# Mutating a nanobody against Rothia acyl carrier protein

Target, acyl carrier protein from Rothia: MTETPVNTASLEEFVTQQVIDMGVPASTVKLDAKIDSMGLDSLDVVELTQAVKKQLMIPVKPKDFENAATLQDAVDVIREKAQEK

Starting nanobody, numbered sequentially rather than by an antibody scheme: EVQLVESGGGLVQPGGSLRLSCAASGFTLSSYVMSWVRQAPGKGLEWIGRIYLNGSASYNPSLESLVTISRDNSKNTLYLQMNSLRAEDTATYYCARGVLVEIGGSLRRVLDVWGQGTTVTVSS

A model of the two together, with the target as the first chain:
């Protein structure tokens, strides 16, 4: 059995886990929360972008998230990009 | 009891490489976002990069090609690999533990535990 590249069943779960791995307490991670209110900065968004590209094989760029205010917005961007493949 | 101790600093020639270590005690490194920060003589603090709980890292864009942060969880030790060193990289290098604190209704990343620093001198 090979190490599986993770293509999670839910983009919401993936993004939530990435934010938790960035040190945000799980109890404060909400999809409707503003990204800035969770202490995340532009470098954290770059890291999210890399995780999506490497683990989900979805070709996102940091620029794709420039108008995303909430975590739900970021998920929607990823879902939209996933459908373009 | 919560403690960070840097080591591995010293004199290195321009173009050289150096790996710094940061031994943590009193807490588990992989439970926190950890950072490397440096301070050149007479200058302010300059953030180098951070390593996340899952082991991925993000960097100051001006340093990204020259540095790599890694962690050995079995040794509870953080590393900073530096390559192609220049005289301007002369500084005291610190590792620091990051936490999120609520300030004014929002979370803000702060560095709450620091090591004593290790000095790197890049000189011919």
């Amino acid at each position: 059995m090979t190490e599986t590249p993770v293509n999670t069943a839910s983009l919401e779960e993936f993004v939530t886990q990435q934010v938790i791995d960035m040190g945000v307490p799980a109890s404060t991670v909400k999809l409707d929360a503003k990204i800035d209110s969770m202490g995340l900065d532009s470098l954290d968004v770059v890291e999210l972008t890399q995780a999506v590209k490497k683990q989900l094989m979805i070709p996102v760029k940091p620029k794709d998230f420039e108008n995303a205010a909430t975590l739900q917005d970021a998920v929607d961007v990823i879902r939209e990009k996933a459908q373009e493949k | 009891e919560v403690q960070l101790v840097e080591s591995g600093g010293g004199l290195v020639q321009p173009g050289g490489s150096l790996r710094l270590s940061c031994a943590a005690s009193g807490f588990t490194l992989s439970s926190y976002v950890m950072s490397w920060v440096r301070q050149a003589p007479g200058k302010g603090l300059e953030w180098i990069g951070r390593i996340y709980l899952n082991g991925s890292a993000s960097y100051n864009p001006s340093l990204e090609s020259l540095v790599t942060i890694s962690r050995d969880n079995s040794k509870n030790t953080l590393y900073l690999q530096m390559n192609s060193l220049r005289a301007e990289d002369t500084a005291t290098y610190y590792c620091a533990r990051g936490v999120l604190v609520e300030i004014g209704g929002s979370l803000r990343r702060v560095l709450d535990v620091w090591g004593q620093g290790t000095t790197v001198t890049v000189s011919s």

All structures and binding effects here are computed predictions, not measurements.

## Candidate 1

The pair p.Tyr52Asn + p.Ala57Tyr is worth a look, because it is predicted to impair binding severely. In the starting binder's CDR2, Tyr52 rests against target Met22, Asp44 and Glu47 and hydrogen-bonds to Asp44, while binder Ala57 only grazes Glu47. The mutant has no reliably modelled position on the target, so the cost of removing one ring cannot be separated from that of adding another. The starting design remains the running best.

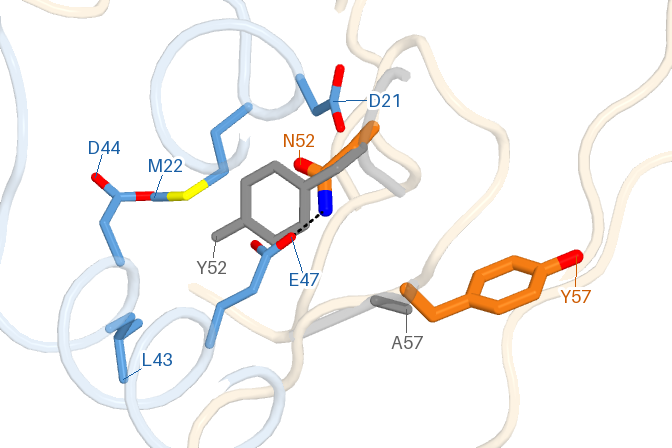
Mutations p.Tyr52Asn + p.Ala57Tyr, with old side chains gray, new ones orange, and target Asp21, Met22, Leu43, Asp44 and Glu47 blue. Only one of the repeated predictions is pictured each time, with dashes for its possible hydrogen bonds; the text counts only contacts that most of the models share.

## Candidate 2

Variant p.Tyr52Arg gives a large loss of predicted affinity and is dropped. Arginine might seem suited to target Asp44 and Glu47, but no credible complex emerges. Positive charge apparently cannot replace the flat ring and hydroxyl of binder Tyr52.

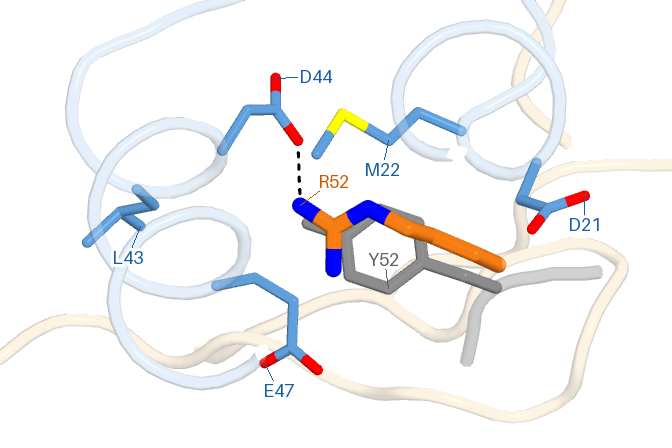
Mutation p.Tyr52Arg with target Asp21, Met22, Leu43, Asp44 and Glu47.

## Candidate 3

For p.Tyr52His + p.Leu107Pro, predicted binding deteriorates sharply relative to the running best. Binder Leu107, in CDR3, touches target Met38 and forms backbone-to-backbone hydrogen bonds with Ser37 and Gly39. Proline lacks an amide hydrogen and could disrupt that pairing, but the bound arrangement is uncertain and binder Tyr52 changes too. Neither mutation is kept.

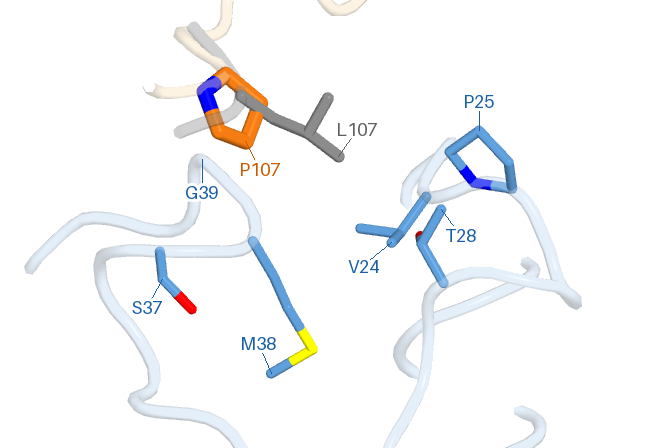
Mutation p.Leu107Pro with target Val24, Pro25, Thr28, Ser37, Met38 and Gly39.

## Candidate 4

Mutation p.Ser56Arg merits a look, because it is predicted to improve binding. In CDR2, serine's hydrogen bond to target Glu47 gives way to a salt bridge, and the arginine also lies against that glutamate. The closer fit may explain the gain, while the charge is probably a mixed blessing because target Lys54 is nearby. This candidate becomes the running best.

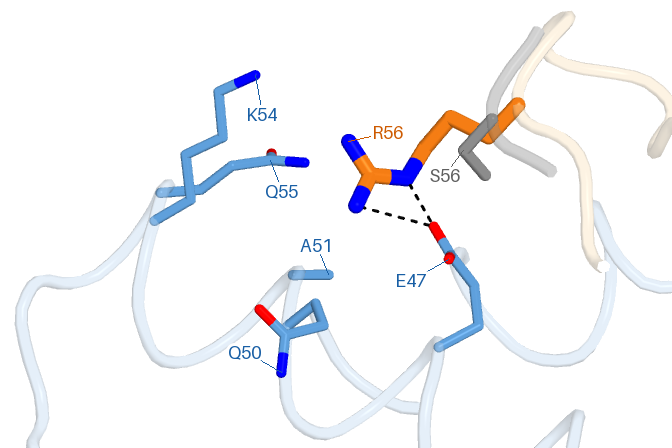
Mutation p.Ser56Arg with target Glu47, Gln50, Ala51, Lys54 and Gln55.

## Candidate 5

Variant p.Arg50His brings a steep loss of predicted affinity and is discarded. Binder Arg50, in CDR2, forms salt bridges with target Asp41 and Asp44. Histidine is shorter and mostly neutral, so it probably cannot serve these acids, although no dependable complex is available to show this.

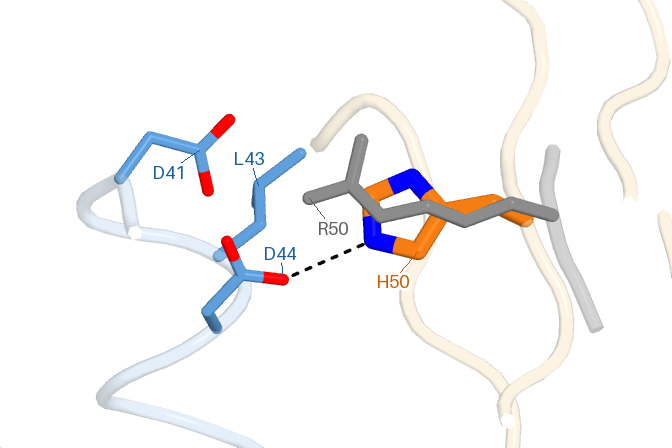
Mutation p.Arg50His with target Asp41, Leu43 and Asp44.

## Candidate 6

With p.Arg109Tyr, modelled binding falls far below that of the running best. Binder Arg109, in CDR3, pairs with target Asp44 and hydrogen-bonds to the backbone of Met22 and Gly39. The mutant cannot be placed with confidence, plausibly because tyrosine lacks both the charge and the spread of hydrogen-bond donors. The arginine stays.

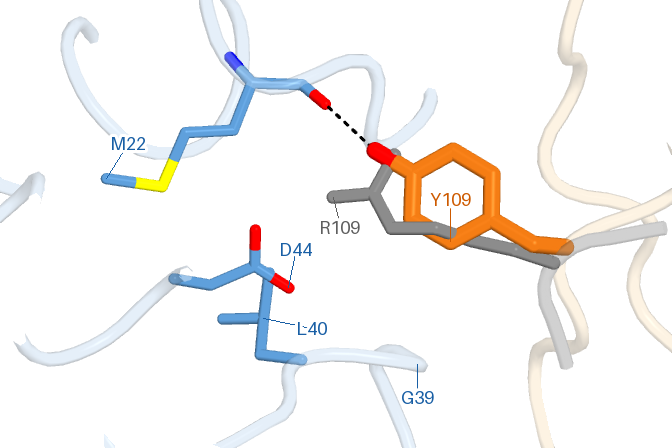
Mutation p.Arg109Tyr with target Met22, Gly39, Leu40 and Asp44.

## Candidate 7

On its own, p.Tyr52His deserves a look, because it greatly weakens predicted binding. Histidine still meets target Met22 and Glu47, but the hydrogen bond to Asp44 disappears, and binder Arg56 no longer lies snugly against Glu47. A ring alone thus seems insufficient without tyrosine's reach and hydroxyl. The running best is unchanged.

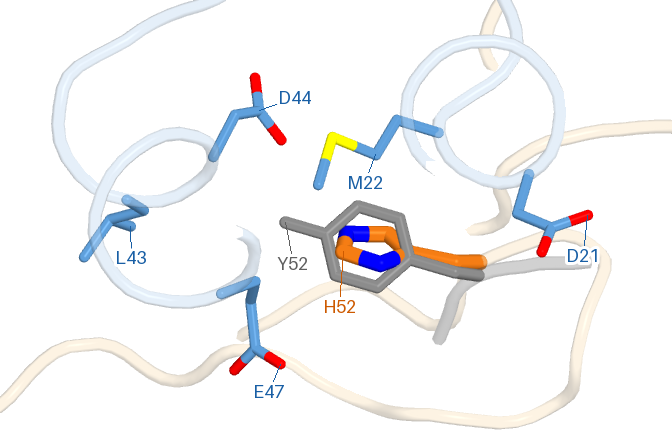
Mutation p.Tyr52His with target Asp21, Met22, Leu43, Asp44 and Glu47.

## Candidate 8

Variant p.Leu107Tyr leaves predicted affinity near parity. Like leucine, tyrosine leans on target Met38 and pairs with the backbone of Ser37 and Gly39. Those bonds use the main chain, which may be why a larger side chain is tolerated. The running best keeps leucine.

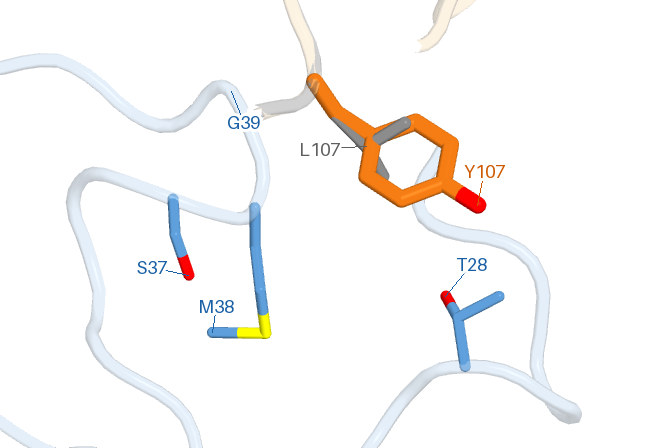
Mutation p.Leu107Tyr with target Thr28, Ser37, Met38 and Gly39.

## Candidate 9

For p.Ser58Tyr + p.Leu107Tyr, computed binding deteriorates relative to the running best, and the pair is set aside. In CDR2, Ser58 hardly reaches the target, whereas Tyr58 contacts target Leu43, Val46 and Glu47 and hydrogen-bonds to the last. Binder Tyr107 adds target Thr28.

Other contacts form too, but binder Leu53 and Asn54 lose their hydrogen bonds to target Asp21. Since p.Leu107Tyr alone is neutral, the likely cause is bulk at binder position 58 shifting CDR2.

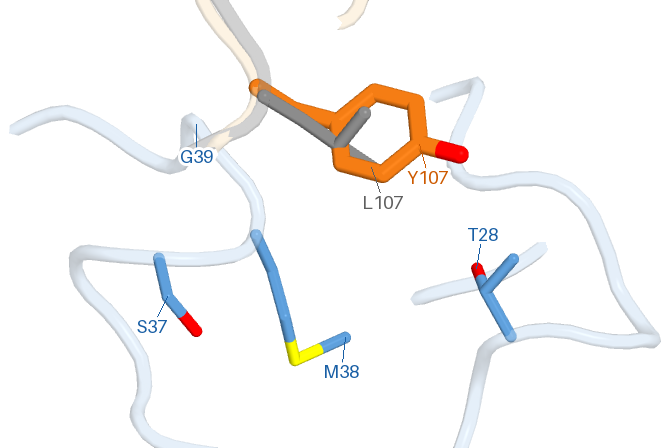
Mutation p.Leu107Tyr with target Thr28, Ser37, Met38 and Gly39.

## Candidate 10

The pair p.Leu100Met + p.Leu107Tyr is worth a look, because it improves predicted binding. In CDR3, Leu100 contacts only target Val24, while Met100 extends across target Gly23, Val24, Pro25 and Gly39. Binder Tyr107 keeps the backbone pairing and adds target Pro25 and Thr28 to Met38, and framework Pro61 now meets target Leu43.

Flexible, nonpolar methionine plausibly follows these target loops better than branched leucine. Tyrosine alone is neutral, so the gain appears to come from methionine or from their cooperation. Both mutations join p.Ser56Arg in the running best.

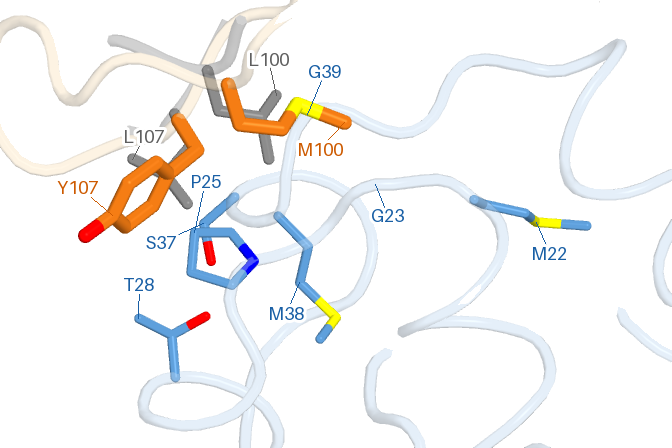
Mutations p.Leu100Met + p.Leu107Tyr with target Met22, Gly23, Pro25, Thr28, Ser37, Met38 and Gly39.

## Candidate 11

Variant p.Arg108Ile yields about the same predicted affinity and is not adopted. Either residue at this CDR3 position merely brushes target Gly39, so trading a charged side chain for a nonpolar one seems to matter little.

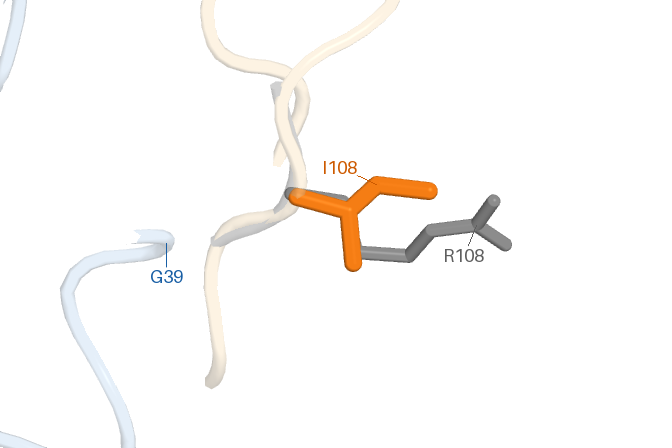
Mutation p.Arg108Ile with target Gly39.

## Candidate 12

With p.Met100Val, predicted binding declines relative to the running best. Valine retains target Gly23, Val24 and Pro25 but misses Gly39. Binder Tyr107 also loses target Pro25, and binder Ser58 loses a hydrogen bond to the backbone of target Leu43. This suggests that methionine's length helps span the target loops, and it is retained.

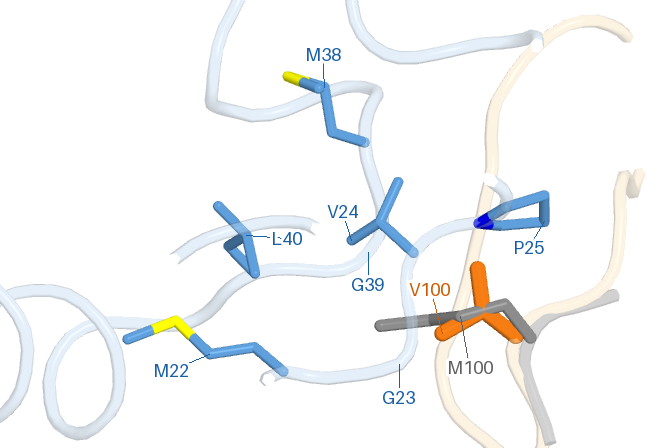
Mutation p.Met100Val with target Met22, Gly23, Val24, Pro25, Met38, Gly39 and Leu40.

## Candidate 13

Mutation p.Gly98Ala merits a look, because it hardly moves modelled binding. Neither residue at this CDR3 position makes lasting contact with the target. The bond from binder Ser58 to target Leu43 disappears without evident cost, suggesting that it contributes little. Glycine stays.

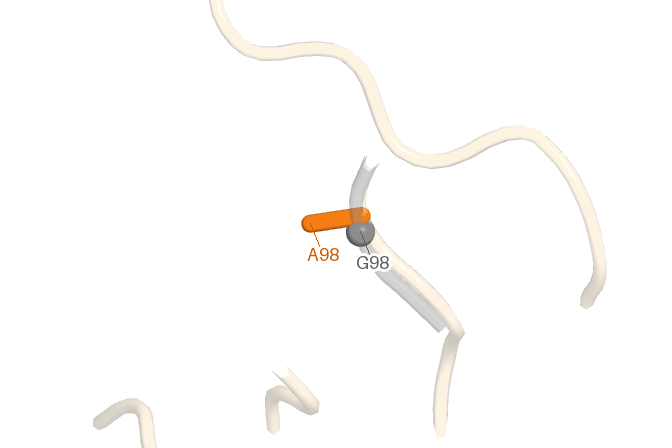
Mutation p.Gly98Ala, with no target residue near enough to draw.

## Candidate 14

Variant p.Tyr52Asn + p.Tyr107Thr shows a large loss of predicted affinity and is dropped. Binder Asn52 touches target Asp21 and hydrogen-bonds to Glu47, but gives up Met22 and Asp44. Binder Thr107 preserves the backbone pairing and contact with target Met38 while losing Pro25 and Thr28. Earlier single mutations make the removal of binder Tyr52 a likely cause, though either change may contribute.

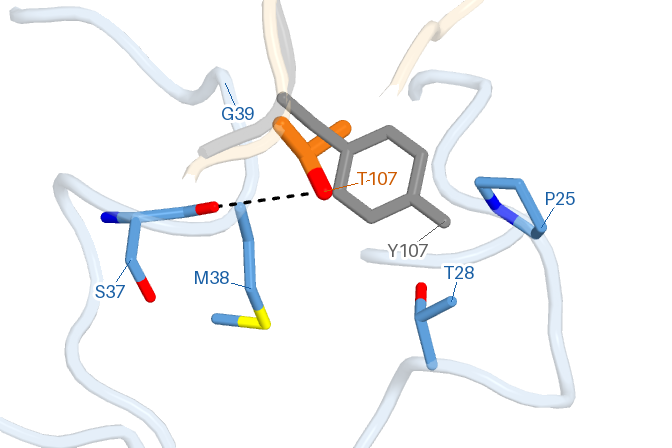
Mutation p.Tyr107Thr with target Pro25, Thr28, Ser37, Met38 and Gly39.

## Candidate 15

For p.Arg56Met + p.Arg109Thr, computed binding deteriorates greatly relative to the running best. The mutations remove the charges that pair with target Glu47 and Asp44, respectively, and no trustworthy complex results. This agrees with the sensitivity of binder Arg109 in candidate 6, but does not isolate it. Both arginines remain.

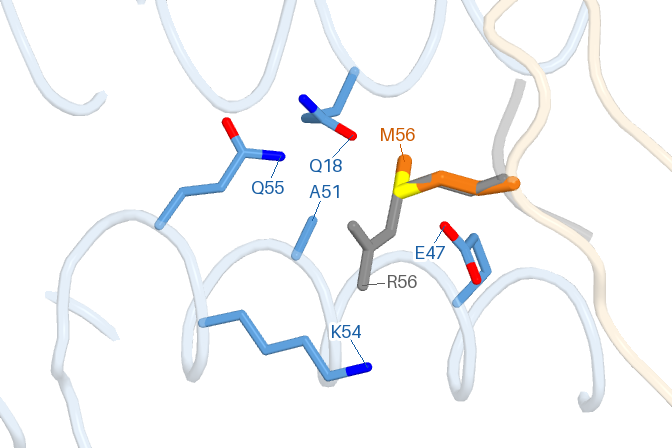
Mutation p.Arg56Met with target Gln18, Glu47, Ala51, Lys54 and Gln55.

## Candidate 16

Mutation p.Ser106Phe deserves a look, because it leaves predicted binding essentially where it is. Serine at this CDR3 position touches target Ser37, and phenylalanine reaches Asp36 as well. A nonpolar ring probably gains little from such polar neighbours, and it is not carried forward.

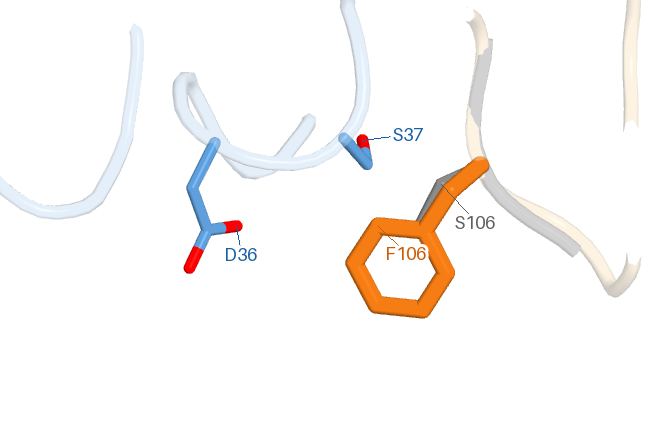
Mutation p.Ser106Phe with target Asp36 and Ser37.

## Candidate 17

Variant p.Ser58Tyr + p.Arg108Tyr produces a large drop in predicted affinity and is rejected. Binder Tyr58 trades serine's hydrogen bond to target Leu43 for contact with Glu47, while binder residue 108 still only skims target Gly39. Binder Tyr52 and Pro61 lose their close fit against target Asp44 and Leu43, respectively. As in candidate 9, bulk at position 58 may unsettle its neighbours, although neither mutation is tested alone.

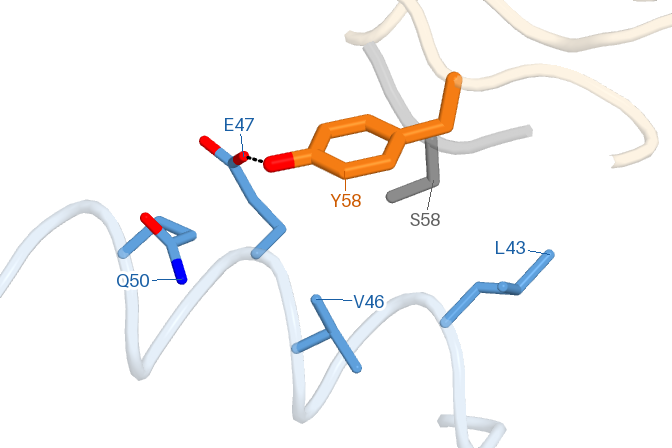
Mutation p.Ser58Tyr with target Leu43, Val46, Glu47 and Gln50.

## Candidate 18

With p.Arg56Ala, predicted binding persists about unchanged relative to the running best. Alanine still rests against target Glu47, shedding both the salt bridge and the like-charge approach to target Lys54. Binder Pro61 also loses contact with target Leu43. Attraction and repulsion may roughly cancel for arginine, so the gain in candidate 4 could owe more to fit than to charge. Arginine is kept.

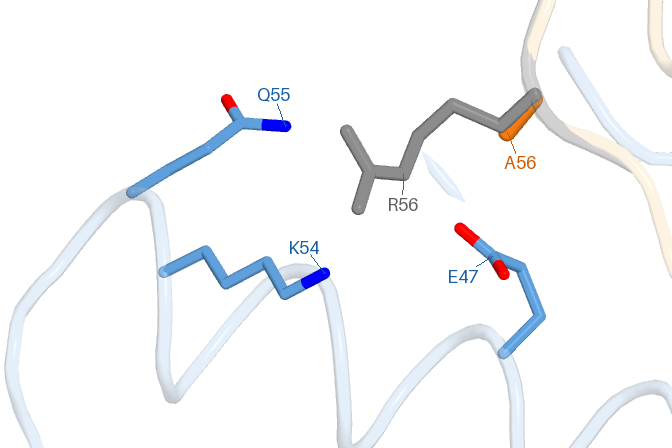
Mutation p.Arg56Ala with target Glu47, Lys54 and Gln55.

## Final design

The overall best is candidate 10, carrying p.Ser56Arg + p.Leu100Met + p.Leu107Tyr. It is predicted to bind far better than the starting design, and its interface is modelled with confidence.

Final sequence: EVQLVESGGGLVQPGGSLRLSCAASGFTLSSYVMSWVRQAPGKGLEWIGRIYLNGRASYNPSLESLVTISRDNSKNTLYLQMNSLRAEDTATYYCARGVMVEIGGSYRRVLDVWGQGTTVTVSS

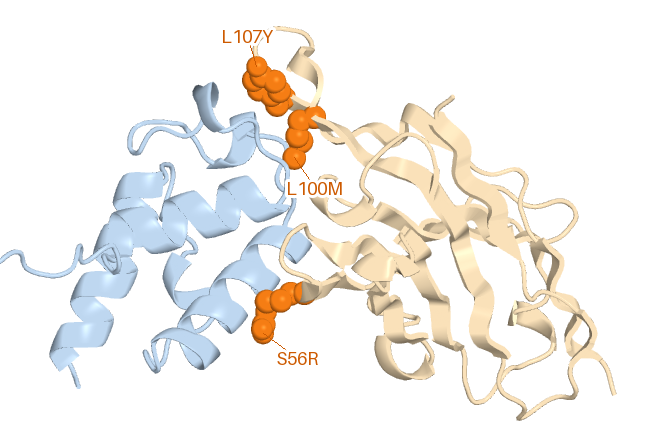
The whole final complex, with the target pale blue, the binder pale orange, and the side chains of p.Ser56Arg + p.Leu100Met + p.Leu107Tyr as orange spheres.

## What this target wants from a binder

The predictions favor a charged and aromatic core around target Asp44. Binder Arg50 bridges to target Asp41 and Asp44, binder Arg109 links Asp44 with the backbone of target Met22, and binder Tyr52 covers Met22 while hydrogen-bonding to Asp44. Around this core, binder Val33, Trp47 and Leu53 meet target Met22, Leu43 and Asp21, respectively, though no mutation tests them.

In CDR3, the predictions favor a long, flexible, nonpolar side chain at position 100, with methionine alongside Tyr107 the best combination tried. Position 107 pairs with the backbone of target Ser37 and Gly39 and accepts leucine or tyrosine. At binder position 56, a side chain that rests against target Glu47 appears sufficient, whether arginine or alanine. The single mutations tried at binder positions 98, 106 and 108 make little difference.

The predictions argue against replacing binder Arg50, Tyr52 or Arg109, or shortening Met100 to valine. Tyrosine at 58 and proline at 107 also look risky, although both appear only in paired mutations. Extra contacts seem worth having only when they leave the existing anchors in place.